# Meeting a Polar Surface: An Antibody Against a DUF2750 Protein

How do you grip a surface that water already serves so well? Our site, on a bacterial DUF2750 domain-containing protein, presents charges, amides and exposed backbone. Whenever a binder buries one of these groups, it has to make up for the water it displaces.

Here is the target: MKKQNIQNSSYLQRERNFLSTITSEDTFQVIIGNDGSSTLLLWQDEYYMESYLNSCKTPIRLNKVDTVYFLKWMKENHQEMNYAIHPAFGQESPKLSTKELSEKIIEKMESDGDFYDTLRANNLL

And here is our starting antibody Fv: VH: EVQLVESGGGLVQPGGSLRLSCAASGFTISDDIMNWVRQAPGKGLEWVGEIQAKQYSGTTHYAESVKGRFTISRDDSKNSLYLQMNSLKTEDTAVYYCAREPFVPIPYGGYSYVVDPWGQGTTVTVSS VL: DIVMTQTPLSLSVTPGQPASISCKSSQSLIYLGSITLLNWVLQKPGQSPQRLIYELSKRASGVPDRFSGSGSGTDFTLKISRVEAEDVGVYYCMQNLRHLTFGQGTKLEIK

HC and LC mark the antibody's heavy and light chains, and residues without a prefix belong to the target. Numbering runs sequentially along each chain. All structures and binding effects are computed, not measured, and may be mistaken. Each design is made from the best so far, which we call the template.

## The strand around Arg61

We begin with two edits, HC F103Q and LC Y31W. This variant is predicted to bind more strongly than the start, and it becomes the template. In CDR-H3, HC Phe103 has no steady partner, whereas glutamine hydrogen-bonds to the backbone of Leu62. In CDR-L1, tryptophan keeps the tyrosine's packing against Asn34 and Arg61 and extends over Leu62 and Asn63, but gives up a hydrogen bond to Asn63. This comparison alone cannot divide the credit.

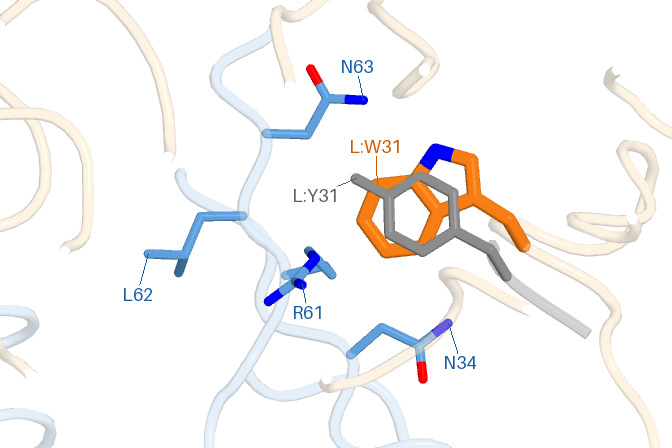
LC Y31W beside Asn34, Arg61, Leu62 and Asn63, with the old side chain gray, the new one orange and the target's residues blue. Each close-up shows one of several predicted models, with close polar atoms joined by dashes; the text follows the consensus of the predictions, so the two can differ.

Now take HC Q103S with LC W31L. Against the template, this design ranks far lower for predicted binding. Both side chains shrink and may fall short of the strand, but the complex is modelled too uncertainly for us to read contacts or blame either edit.

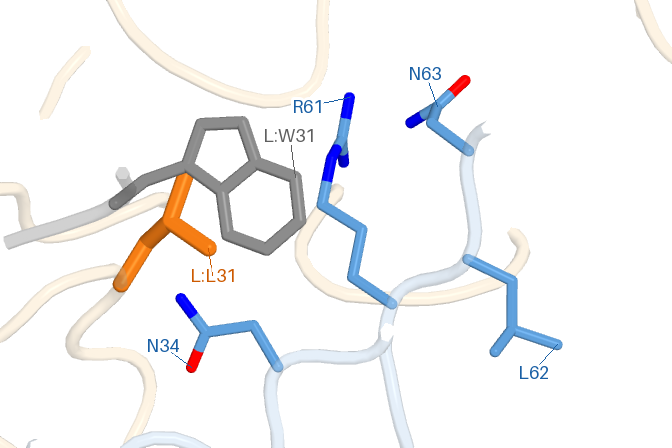
LC W31L, with the target's Asn34, Arg61, Leu62 and Asn63.

With LC W31Y alone, predicted affinity rises sharply, and we have a new template. Tyrosine lies against Asn34 and Arg61 and hydrogen-bonds to Asn63 and the backbone of Arg61 and Leu62, which probably suits this polar spot better than tryptophan's packing. Notice that we now differ from the start only by HC F103Q, so that edit earns credit by itself.

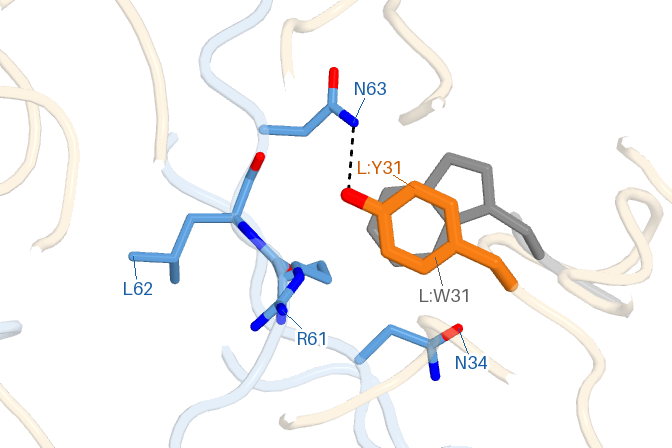
LC W31Y among Asn34, Arg61, Leu62 and Asn63 of the target.

Next comes HC E101W, in CDR-H3, which seems to hurt predicted binding badly. The glutamate forms a salt bridge with Arg61, while the tryptophan design yields no reliable arrangement. Lost charge pairing and added bulk are both plausible causes.

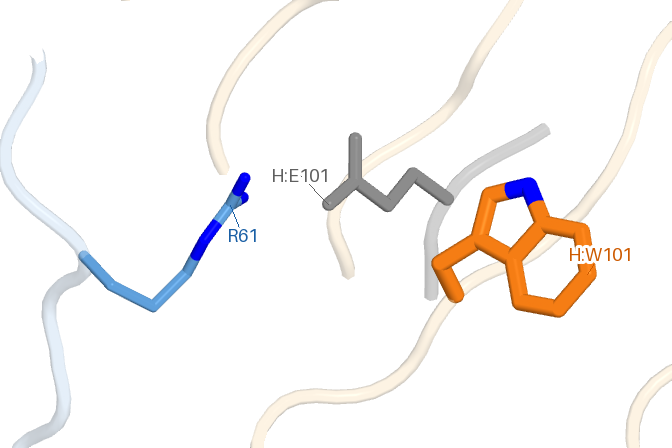
HC E101W and the target's Arg61.

## The loop around Pro59

The LC H99G variant is expected to bind more strongly than the template, and we carry it forward. Histidine, in CDR-L3, rests on Thr58 and Pro59, while glycine only grazes Pro59 and Arg61. But look at the framework: HC Trp47 now meets Pro59, and HC His61 reaches Thr58 and hydrogen-bonds to the backbone of Leu53. Removing a side chain may let these neighbors settle closer, outweighing a lost bond between the LC Arg98 backbone and Arg61.

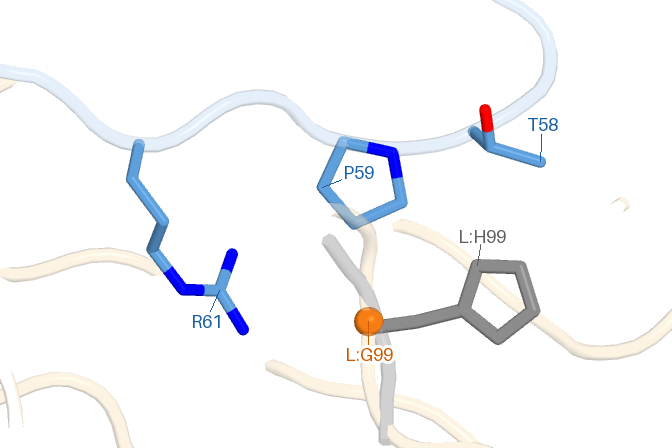
LC H99G near the target's Thr58, Pro59 and Arg61.

## CDR-H3 along Leu62 and Asn63

What about HC Y111T? It ranks below the template for predicted binding. The backbone hydrogen bond to Asn63 survives, and threonine adds another to that residue, but the ring's packing disappears. LC Arg98 also loses its bond to the Thr58 backbone. The new polar contact apparently cannot repay those losses.

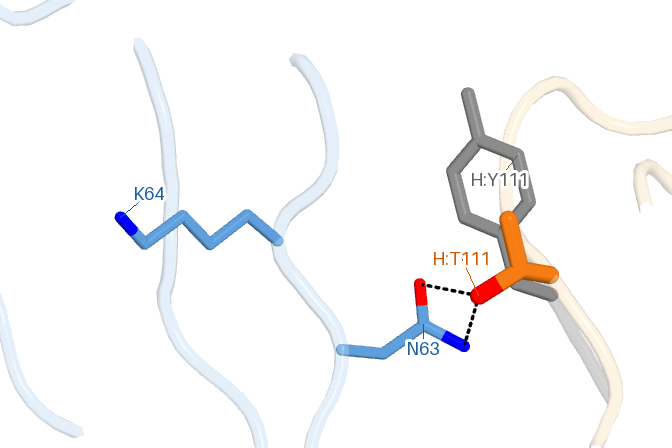
HC Y111T alongside the target's Asn63 and Lys64.

With HC Q103I, modelled affinity falls. Isoleucine's side chain cannot hydrogen-bond to the Leu62 backbone and, like the original phenylalanine, finds no lasting contact. Heavy-chain contacts with Pro59, Lys64 and Leu53 go too, so the cost may extend beyond the missing amide.

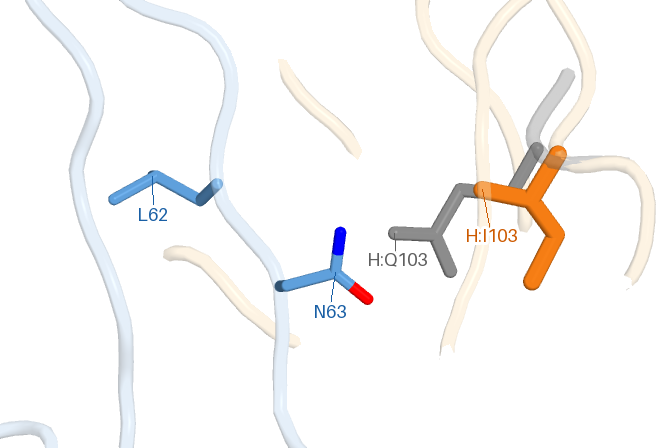
HC Q103I facing the target's Leu62 and Asn63.

## The flanks near Asp35, Lys64 and Trp73

LC R98L, in CDR-L3, seems not to matter for predicted binding, so the template stays. Arginine touches Asp35 and hydrogen-bonds to Thr58 and Pro59. Leucine instead nestles against Asp35, Thr58 and Ile60, while LC Gly99 gains a backbone bond to Pro59. It looks like an even trade.

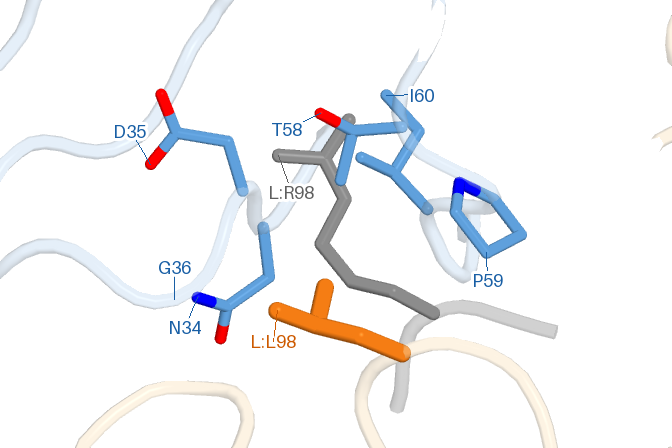
LC R98L with target residues including Asp35, Thr58, Pro59 and Ile60.

Over in CDR-H2, the HC Q55Y variant is expected to bind on par with the template. The hydrogen bond to Lys64 comes from the antibody's backbone, so either residue can supply it. The ring adds packing against that lysine without evident benefit, and we keep glutamine.

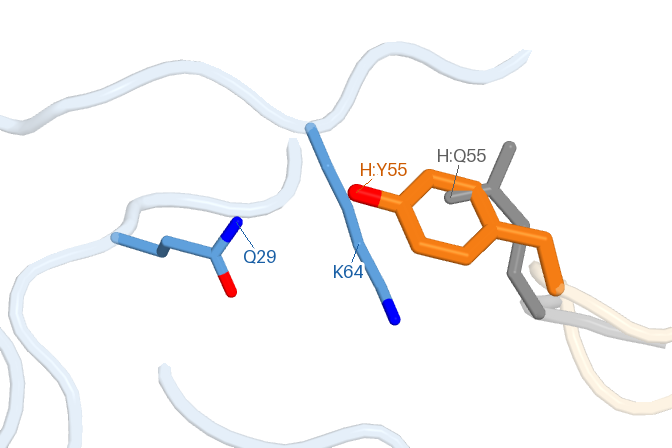
HC Q55Y near the target's Gln29 and Lys64.

Then we have LC L32F, in CDR-L1, which ranks about level with the template for predicted binding. Phenylalanine reaches Ile32, Asn63, Tyr69 and Trp73, the backbone bond to Asn34 passes from this position to LC Ile30, and HC Tyr56 loses touch with Asn63. The contacts don't readily explain why so much new packing buys nothing. Leucine stays.

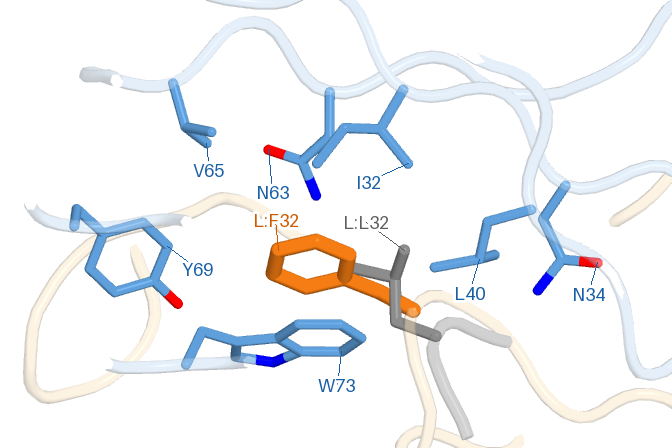
LC L32F amid target residues including Ile32, Asn34, Asn63, Tyr69 and Trp73.

## The tyrosines beside Arg61

With HC Y113W, in CDR-H3, computed affinity stays about where it is, and the template is unchanged. Tryptophan, like tyrosine, leans on Arg61 and hydrogen-bonds to the Leu62 backbone. Its packing on Leu62 lapses, as does the bond from HC Gln103, at no apparent cost.

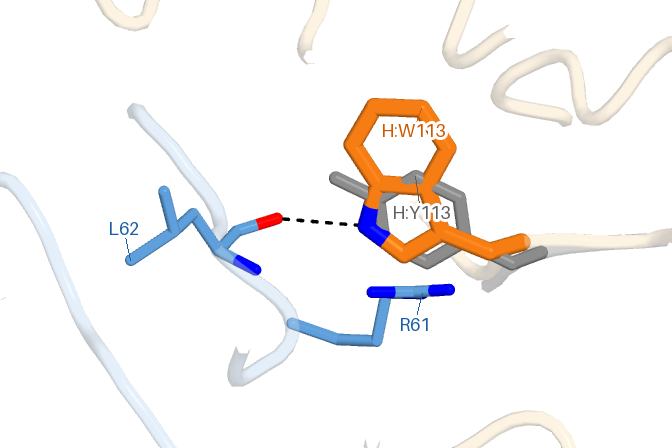
HC Y113W beside the target's Arg61 and Leu62.

LC Y31Q seems to hurt predicted binding severely. Where tyrosine both packs and hydrogen-bonds, glutamine merely brushes Asn34 and the stretch from Arg61 to Asn63. Next door, LC Leu32 gains packing but loses its bond to Asn34. A flexible amide appears to be a poor substitute for a hydroxyl on a rigid ring.

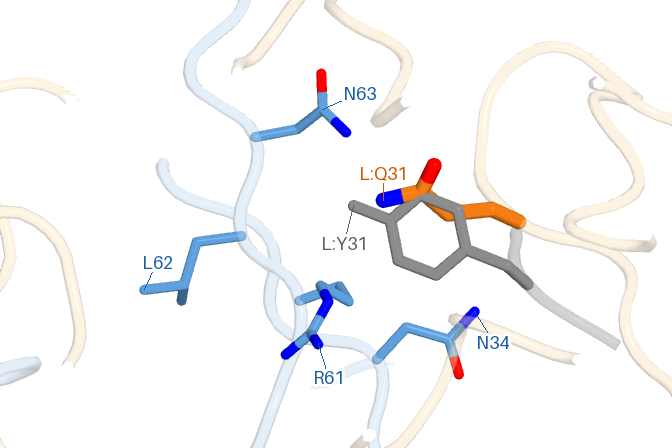
LC Y31Q with the target's Asn34, Arg61, Leu62 and Asn63.

At the same position, the LC Y31E variant is expected to bind much more weakly than the template. You might imagine glutamate pairing with Arg61, but it only touches and hydrogen-bonds to Asn34. Losing tyrosine's hold on the strand is again the likely cost, and heavy-chain bonds to Lys64 and Leu53 vanish as well.

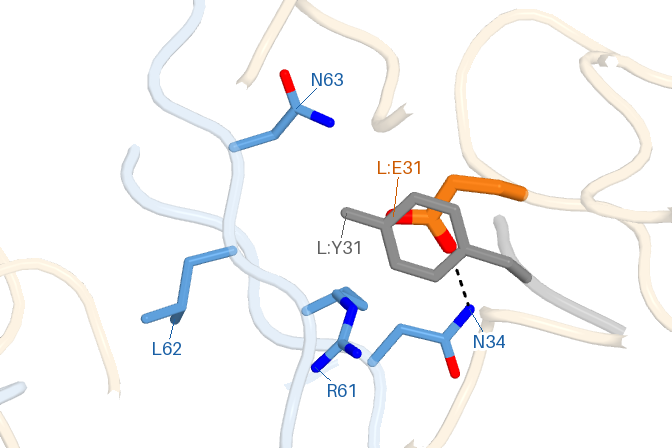
LC Y31E with Asn34, Arg61, Leu62 and Asn63 of the target.

Back on the heavy chain, HC Y113F ranks roughly equal to the template for predicted binding and is not carried forward. The ring still covers Arg61, although neither this position nor HC Gln103 now bonds to the Leu62 backbone. HC Ser57 gains a bond to Glu50, which may compensate. So the hydroxyl looks dispensable here, and the value of HC Gln103 may not rest on its hydrogen bond alone.

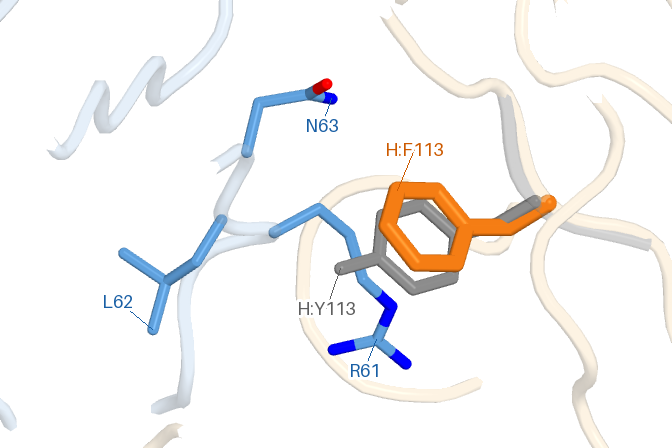
HC Y113F next to the target's Arg61, Leu62 and Asn63.

With HC Y113R, predicted affinity drops steeply. Arginine preserves the packing on Arg61 and the bond to Leu62, but it brings two positive charges together, and other heavy-chain contacts with Pro59, Leu53 and Leu62 are lost. Since all three neutral aromatics fare alike, repulsion is a reasonable inference.

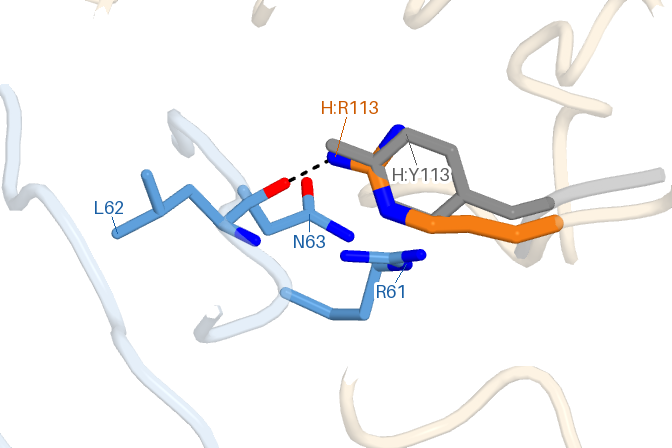
HC Y113R with the target's Arg61, Leu62 and Asn63.

## Between Met49 and Lys64

Consider HC Y56R together with LC I30A. The pair seems to do great harm to predicted binding. HC Tyr56, in CDR-H2, spans Met49, Leu62, Asn63 and Lys64 and hydrogen-bonds to the Lys64 backbone. Arginine retains only the Leu62 contact, and neighboring contacts rearrange. LC position 30 hardly reaches Asn34 as either isoleucine or alanine. We may suspect the heavy-chain edit, but no variant separates the two.

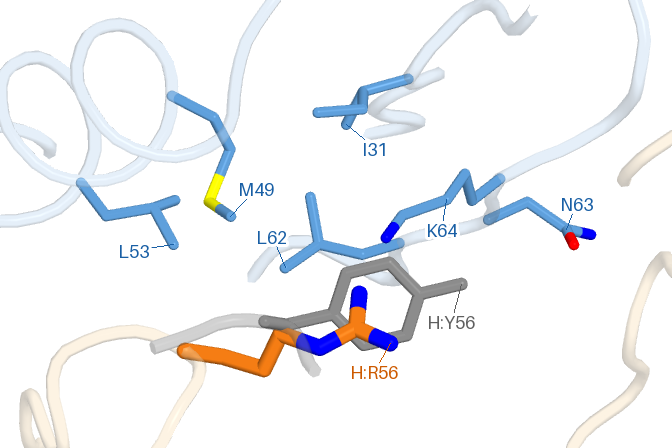
HC Y56R among target residues including Met49, Leu62, Asn63 and Lys64.

## The whole interface

Our best design is the template carrying HC F103Q and LC H99G. Its interface is confidently modelled, and it is predicted to bind far better than the start.

Here is its sequence: VH: EVQLVESGGGLVQPGGSLRLSCAASGFTISDDIMNWVRQAPGKGLEWVGEIQAKQYSGTTHYAESVKGRFTISRDDSKNSLYLQMNSLKTEDTAVYYCAREPQVPIPYGGYSYVVDPWGQGTTVTVSS VL: DIVMTQTPLSLSVTPGQPASISCKSSQSLIYLGSITLLNWVLQKPGQSPQRLIYELSKRASGVPDRFSGSGSGTDFTLKISRVEAEDVGVYYCMQNLRGLTFGQGTKLEIK

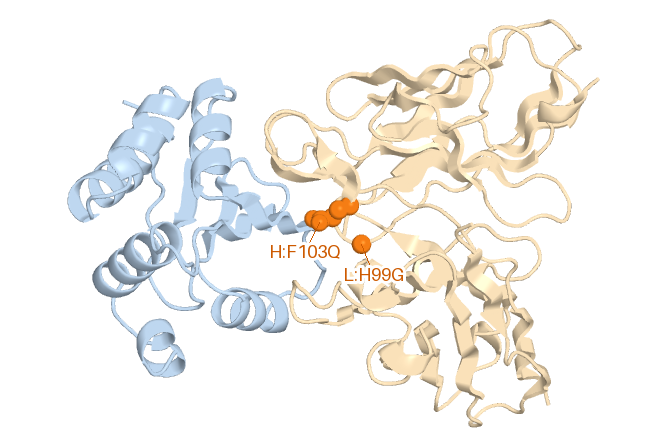
The final complex, with the target pale blue, the binder pale orange and the side chains that differ from the start as orange spheres.

So what does this target want? The predictions favor a binder built around the strand from Arg61 to Lys64. Arg61 takes negative charge from HC Glu50 and Glu101, and a neutral aromatic ring at HC 113. Tyrosine is strongly preferred at LC 31, where it combines packing with hydrogen bonds. Glutamine is favored at HC 103, and tyrosine at HC 111 and, less certainly, HC 56. Glycine at LC 99 appears to leave the framework room to meet the Pro59 loop.

On the flanks, HC 55, LC 32 and LC 98 tolerate the replacements we have seen, though extra packing there brings no predicted gain. What the predictions advise against is replacing the acid at HC 101 with bulk, putting positive charge at HC 113, making HC 103 hydrophobic, or trading the rings along this strand for smaller polar side chains.